Substitutions in a minibinder against a HicB antitoxin

The target is a bacterial HicB family antitoxin from a type II toxin-antitoxin system.

Target sequence: MERYIGILRKTRSSDFGVEFPDLPGCFSAGSTLEEARAMASEALRLHLDGLAEDGENQPAPSDLDDVEKGLRGKRGEDFYALVEVEAEPEEQKVVRVNITLEEKLLKEIDSAASQEGMTRSGFLAEAARRSMSKARSTRPKSRARARRS

Starting binder sequence: SLIEKLLDFFKERGMGSRQTLFNMIRIAKYMMKKGDSDESIVKFFEFMIDGLPPDEVRELLKRLR

Co-folded model of the target and the binder:
């Protein structure tokens, strides 16, 4: 189970956010604490999956004391609370694979996937499913016309 | 391009650049769905990410709408 310490922050406009010192750029938003925590759990899962897709190491979680020490001296106007957040579970049985793609194509895939709210692997899996479904629908008719005997 | 500028910004700051952009897009869509204005969304991202270029974020939000 992947659990990380998040820093709960609250804006003056009543929006909540959770950020993760161990995962720079991983953060959530929410109108309530509950929403911000739920979105943080999803954000963790997606961020960790993205690191794995890029071949990067998953950072070890800091414990509460380590995060608290890092916040010492950062007094200010912002509300702080420390929360433990468990990443959403990985979807069902999945297999890790390595593939080779042209750099330009990979960048285009990542951009398109992000715009659709999907991971790289989710985007590729969906595209493959569509292609395989389309091929099955077309091929039997073409082959049936090609009389061989 | 806008996407490349944002990815470079995140990379230079040691952030998982692709993961950060993906996360921002998901959060922006969430906030749009609950009725937040573009300015409110930009303010939230500026609160969470120090030094974020607001004009690039505004352009991203326009494309998402």
């Amino acid at each position: 189970m992947e659990r990380y310490i998040g820093i709960l922050r609250k804006t003056r406009s009543s929006d909540f956010g959770v950020e993760f010192p161990d995962l720079p750029g991983c953060f959530s938003a929410g109108s309530t604490l509950e929403e911000a925590r739920a979105m943080a759990s999803e954000a963790l899962r997606l961020h960790l999956d993205g690191l794995a897709e890029d071949g990067e190491n998953q950072p070890a979680p800091s414990d509460l004391d380590d995060v608290e020490k890092g916040l010492r001296g950062k007094r200010g106007e912002d509300f702080y609370a420390l929360v433990e957040v468990e990443a959403e579970p990985e979807e069902q049985k999945v297999v890790r694979v390595n593939i080779t793609l042209e750099e330009k194509l990979l960048k285009e895939i990542d951009s398109a996937a992000s715009q659709e709210g999907m991971t790289r692997s989710g985007f590729l899996a969906e595209a493959a499913r569509r292609s395989m479904s389309k091929a099955r629908s077309t091929r039997p008719k073409s082959r049936a016309r090609a009389r061989r005997s | 391009s806008l996407i490349e500028k944002l990815l470079d910004f995140f990379k230079e700051r040691g952030m998982g650049s692709r993961q950060t952009l993906f996360n921002m897009i998901r959060i922006a869509k969430y906030m749009m769905k609950k009725g937040d204005s573009d300015e409110s969304i930009v303010k939230f991202f500026e609160f969470m990410i120090d030094g974020l270029p607001p004009d690039e974020v505004r352009e991203l939000l326009k494309r998402l709408r």

The structures and outcomes here are computed predictions, judged at the binding interface, and none is a measurement.

Should the binder mutant with R26Q and Y30L bind worse than its parent sequence, the starting design?

Result: Yes, it is predicted to bind worse. In the binder's second helix, R26 forms a salt bridge with target E42, while Y30 lies against target A29, G30 and M39 and hydrogen bonds to S31 and E35. Q26 has no charge and finds no lasting partner, and the shorter L30 only grazes E35. Either loss could matter.

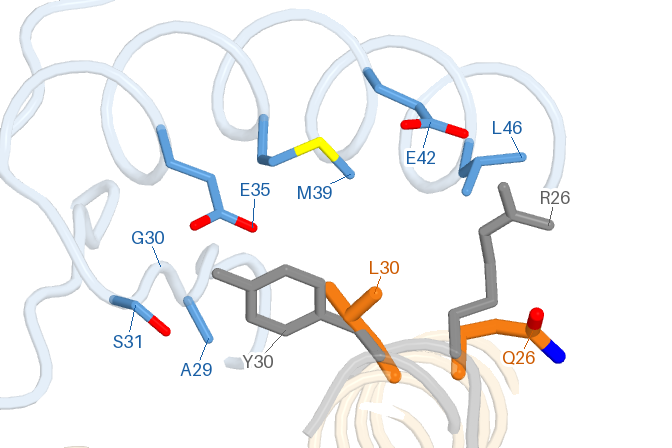
Binder Y30L and R26Q near target E35, M39 and E42, with old side chains gray, new ones orange and target residues blue. In every panel, a dashed line is a polar contact in that particular model; only those that persist from model to model count as bonds in the text.

With Q19W and K34M, does the binder become less sticky?

Result: No, it is predicted to be about equally sticky, and the parent sequence stays. In the second helix, W19 keeps the hydrogen bond to target G50's backbone, trading contacts with H47 and D54 for E53. M34 gives up lysine's salt bridge to target D15, which suggests that this pairing is dispensable.

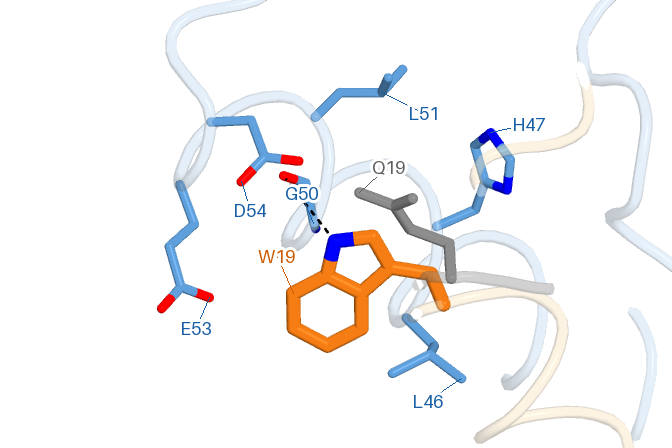
Binder Q19W beside target H47, G50, E53 and D54.

What would M15S, N23Q, I27A and I49S do to binding strength?

Result: Probably weaken it, by the prediction. The binder's loop residue M15 covers target P24 and G25, and I27 and I49 rest on target F27. Their smaller replacements lose most of that contact. The longer Q23 leaves asparagine's hydrogen bond to F27's backbone for target A43 and H47. Loosening the hold around F27 is a plausible cause.

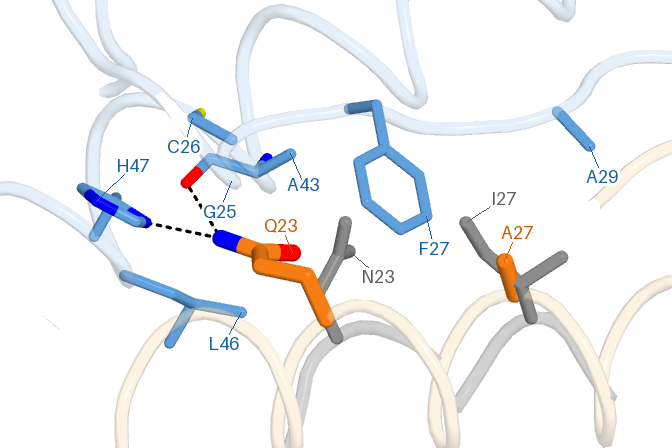
Binder N23Q and I27A around target F27, A43 and H47.

Are Q19L and D50N a help, a hindrance, or neither?

Result: A predicted help, and this mutant becomes the parent sequence. L19 gives up glutamine's hydrogen bonds but stays against target H47 and G50 and adds L51, so a compact hydrophobic side chain seems to suit this stretch of target helix. The binder's loop position 50 has no stable contact before or after, though removing its charge could contribute.

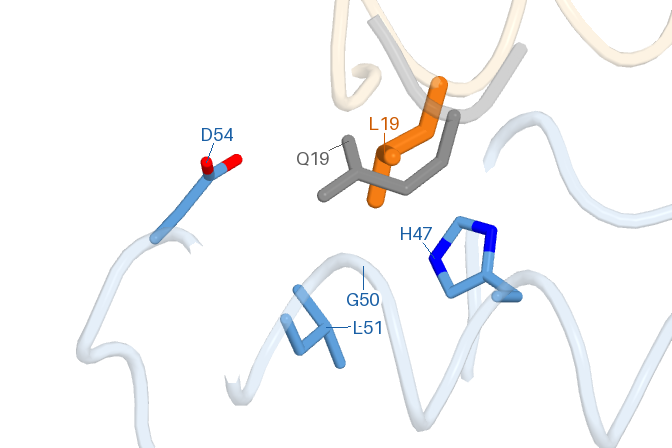
Binder Q19L with target H47, G50, L51 and D54.

Say we put R18S, F44K, F45L and F47S into the binder. Gain, loss, or no real change?

Result: A large predicted loss, with no reliable binding arrangement. In the parent sequence, R18 pairs with target D54. From the third helix, F44 and F45 contact target F27, and F47 lies along target R9 to T11. Stripping these rings and putting a charge at 44 probably disrupts the packing against the target's strands.

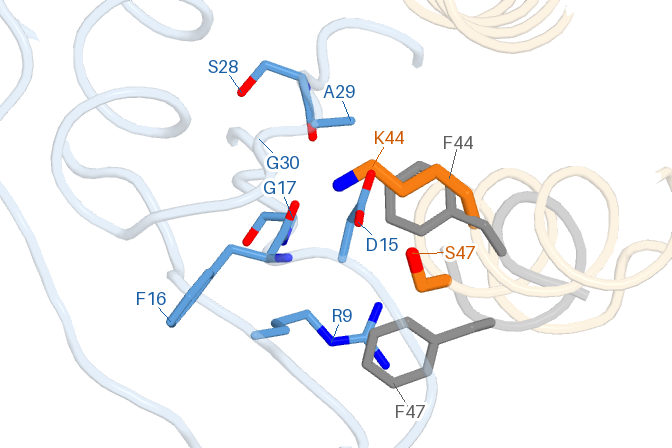
Binder F44K and F47S near target R9, D15 and G17, with the mutant laid onto the earlier design's pose.

Up, down, or flat: how do T20Q, Y30F, K34A and F44L affect binding?

Result: Far down in the prediction, which cannot place this binder confidently. T20 normally sits against target G25. F30 lacks the hydroxyl for hydrogen bonding near target S31 and E35, A34 cannot pair with D15, and L44 offers less surface to the target's strands. Their individual effects cannot be separated.

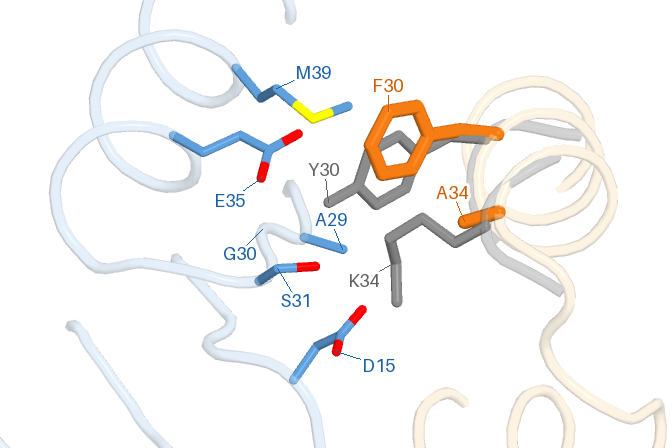
Binder Y30F and K34A near target D15, S31 and E35, with the mutant laid onto the earlier design's pose.

Should the mutant with L19F and I27P bind worse than the parent sequence?

Result: Yes, it is predicted to bind far worse, and its placement is uncertain. Proline lacks the backbone hydrogen that a helix needs, so P27 may distort the second helix where isoleucine meets target F27 and S28. F19 seems the lesser suspect, since the larger tryptophan was tolerated there.

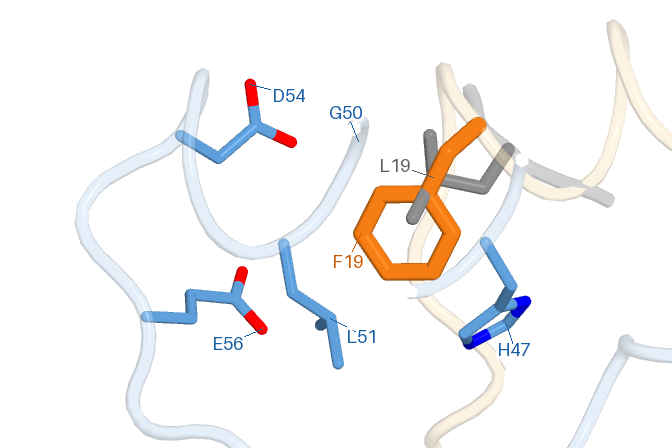
Binder L19F near target H47, G50, L51 and D54.

Do D36K and K43E make the binder less sticky?

Result: No, predicted stickiness is about the same, and neither is kept. In a binder loop, K36 turns a like-charge encounter with target D15 into a salt bridge. However, binder K34 switches from D15 to E35, and Y30 loses its hydrogen bonds to target S31, perhaps cancelling the benefit. Position 43 makes no lasting contact either way.

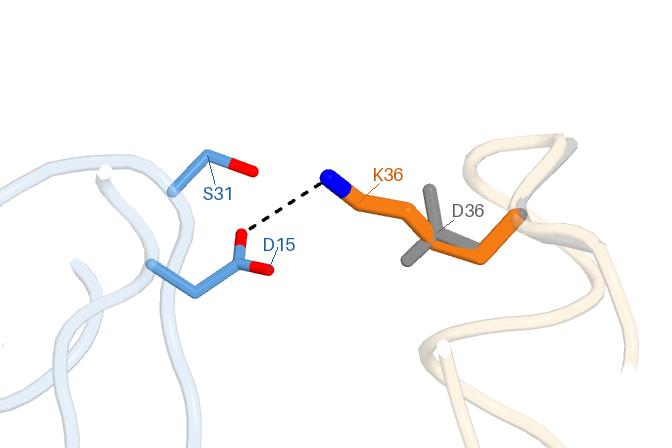
Binder D36K near target D15 and S31, with the old binder laid onto the new pose.

What should we expect from R26H, Y30F, F47L and I49V?

Result: Much weaker predicted binding. H26 loses the salt bridge to target E42. F30 still lies against target M39 but no longer hydrogen bonds to S31 or E35, and L47 loses the backbone hydrogen bond to target R9. V49 stays on target F27. The missing polar contacts are a likely explanation.

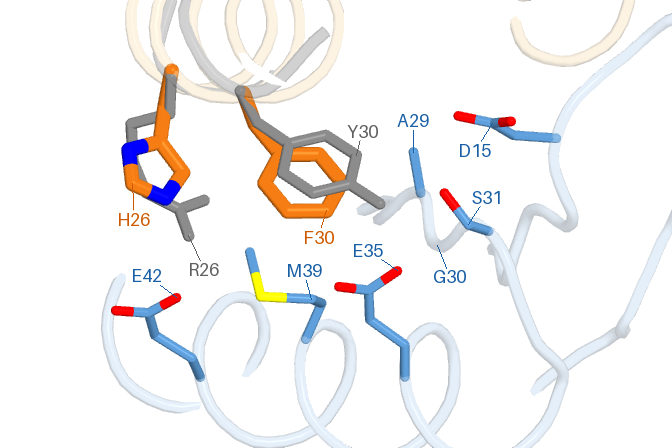
Binder Y30F and R26H near target S31, E35, M39 and E42.

What is the verdict on F22L, R26E, K34E and D36I?

Result: A large hindrance, as modelled. E26 and E34 put negative charges where the parent sequence pairs with target E42 and D15, and neither finds a partner. Repulsion probably adds to the cost of the lost salt bridges. L22 loses a faint contact with target L46, and I36 only brushes D15.

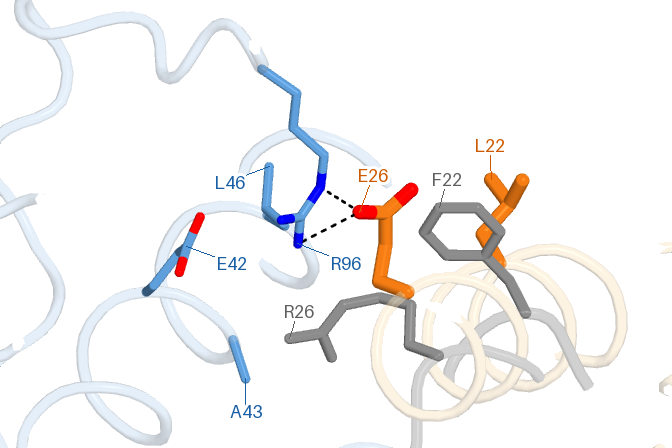
Binder R26E and F22L near target E42, A43 and L46.

Suppose the binder carries N23F, R26G, F47Y and I49M. Gain, loss, or no real change?

Result: A large predicted loss. F23 spreads across target F27, A43 and neighboring residues, but forfeits asparagine's hydrogen bonds to the G25 and F27 backbone. G26 loses target E42 and may destabilize its own helix. Y47 trades the hydrogen bond to target R9 for bonding to D78, while M49 stays on F27. The new contacts apparently do not compensate.

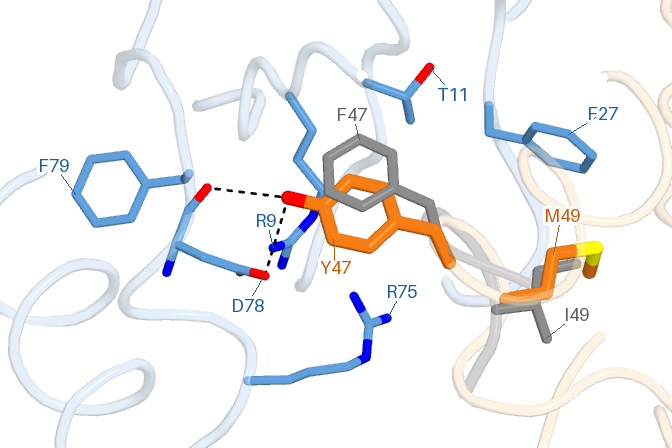
Binder F47Y and I49M near target R9, F27 and D78, with the old binder laid onto the new pose.

Do T20H and N23A send binding up, down, or leave it flat?

Result: Far down, by the prediction. H20 gains a hydrogen bond to target G25's backbone, but A23 can only rest against target F27, without asparagine's bonds to the backbone. That loss may be decisive, although the bulkier H20 could also be responsible.

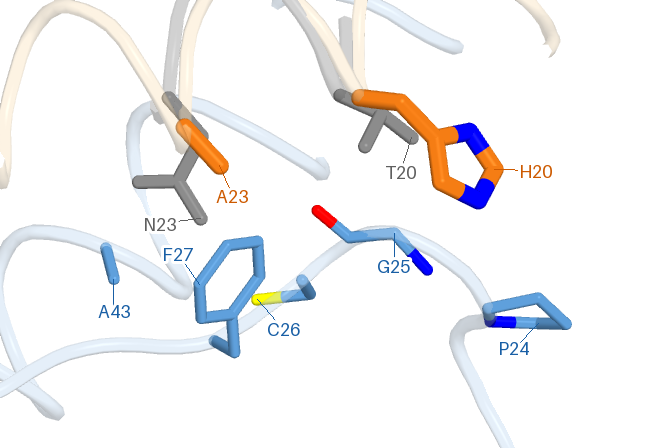
Binder T20H and N23A beside target G25, C26 and F27.

Should the mutant with F22Q, D36K, F45M and F47M bind worse than the parent sequence?

Result: No, it is predicted to bind better and becomes the new parent sequence. Where F22 only grazed target L46, Q22 lies against target S114 and G117 to T119, and binder I3 and R18 also reach this region. K36 pairs with target D15. M45 retains target F27, and M47 keeps the contacts along R9 to T11, including the backbone hydrogen bond. The wider interface may explain the gain, but no single substitution can be credited.

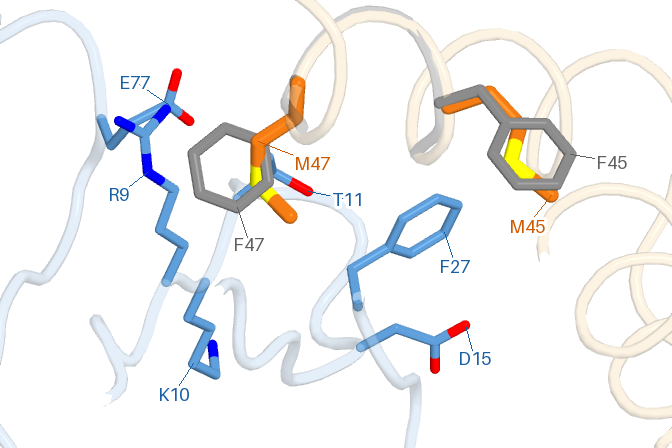
Binder F47M and F45M near target R9, K10, T11 and F27, with the old binder laid onto the new pose.

With L21F, Y30L, I49K and L64Y, is the binder less sticky?

Result: Yes, it is predicted to be less sticky. F21, and Y64 in the fourth helix, add contact with target Q115, and K49 forms a salt bridge with target E19. However, L30 loses the hydrogen bond to target E35 and hardly reaches M39. That loss, or the new charge beside target F27, may outweigh the additions.

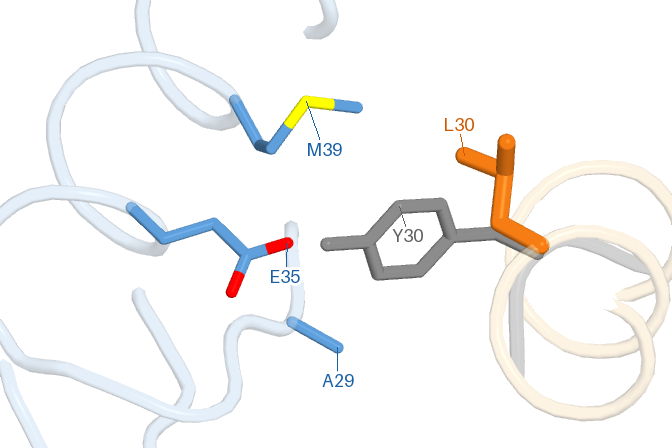
Binder Y30L near target A29, E35 and M39.

How would R18K, Q22I, M24L and M48W change binding strength?

Result: They are predicted to weaken it greatly. K18 keeps the salt bridge to target D54, while I22 loses target T119. Both L24 and the bulky W48 lose the contact their methionines made with target F27, and binder N23 loses its hydrogen bond there. Flexible methionines may fit around this ring better.

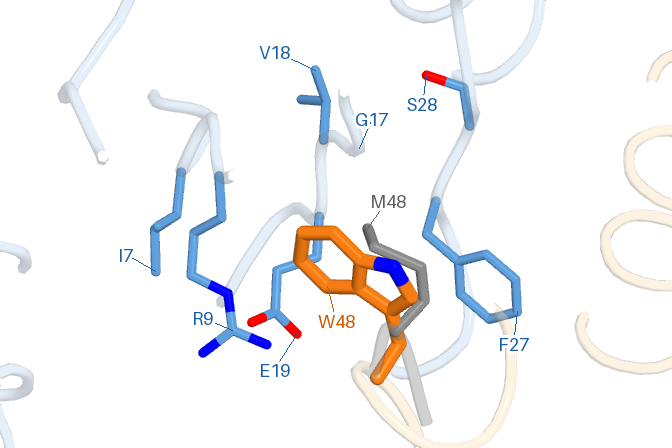
Binder M48W among target R9, G17, V18, E19 and F27.

Do M31K and I49M help, hinder, or do neither?

Result: They hinder predicted binding. In the second helix, M31 rests against target D15 and A29, whereas K31 exchanges that packing for a salt bridge to D15, already a partner of binder K36. M49 still touches target F27. Lost packing, including binder I3 and R18 leaving target Q115 and D110, may be the cost.

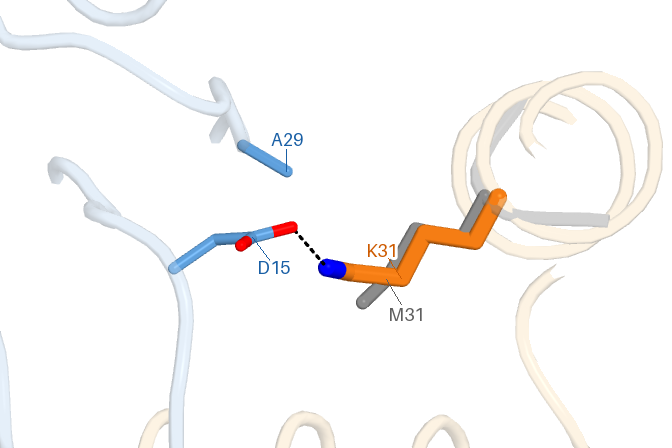
Binder M31K beside target D15 and A29.

Say we introduce N23I and K43E. Gain, loss, or no real change?

Result: A predicted loss. I23 touches target F27 and A43, but its side chain cannot hydrogen bond to the G25 and F27 backbone. E43 only skims target T11. Since K43E also appeared in a neutral mutant, N23I is the likelier cause.

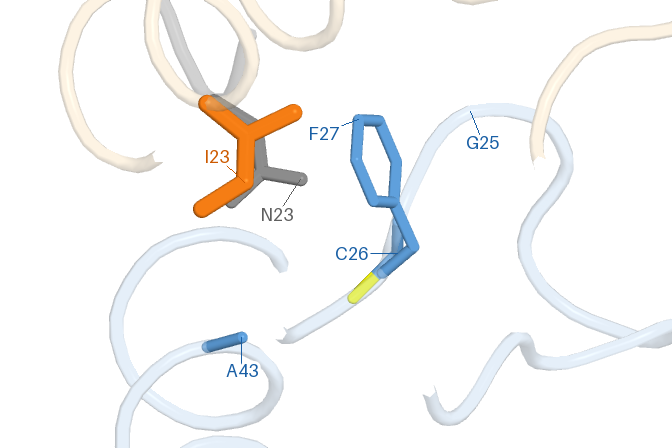
Binder N23I near target G25, C26, F27 and A43.

The best design overall carries Q19L, F22Q, D36K, F45M, F47M and D50N. It is predicted to bind better than the starting design, with a confidently modelled interface.

Final binder sequence: SLIEKLLDFFKERGMGSRLTLQNMIRIAKYMMKKGKSDESIVKFMEMMINGLPPDEVRELLKRLR

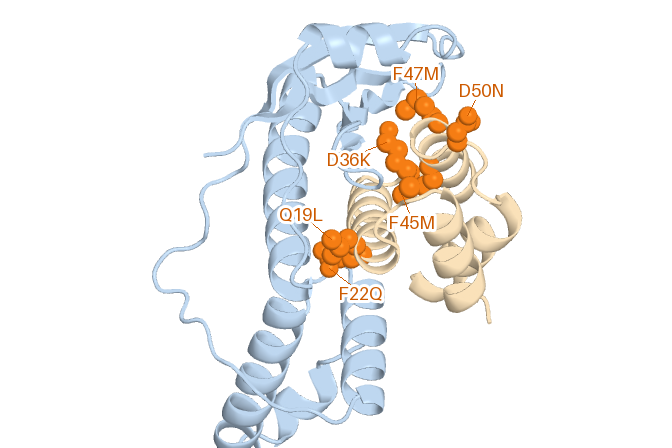
The final complex, with the target pale blue, the binder pale orange and side chains that differ from the start as orange spheres.

The predictions favor a hydrophobic cluster around target F27 and its neighboring strands, made from binder M24, I27, M31, F44, M48 and I49, with methionine acceptable at 45 and 47. They also favor three polar anchors: N23 for the target's G25 and F27 backbone, R26 for target E42, and Y30 for target E35. Every mutant altering one of these fares worse, though always with other substitutions present. Leucine at binder 19 appears to suit target H47, G50 and L51, and the best design places glutamine at 22 against the target's S114 region and lysine at 36 beside target D15.

The predictions argue against acidic side chains facing the target's acidic residues, proline or glycine in the second helix, and shrinking or charging the cluster around target F27. An added salt bridge or a larger ring is not enough when existing packing or hydrogen bonds are lost.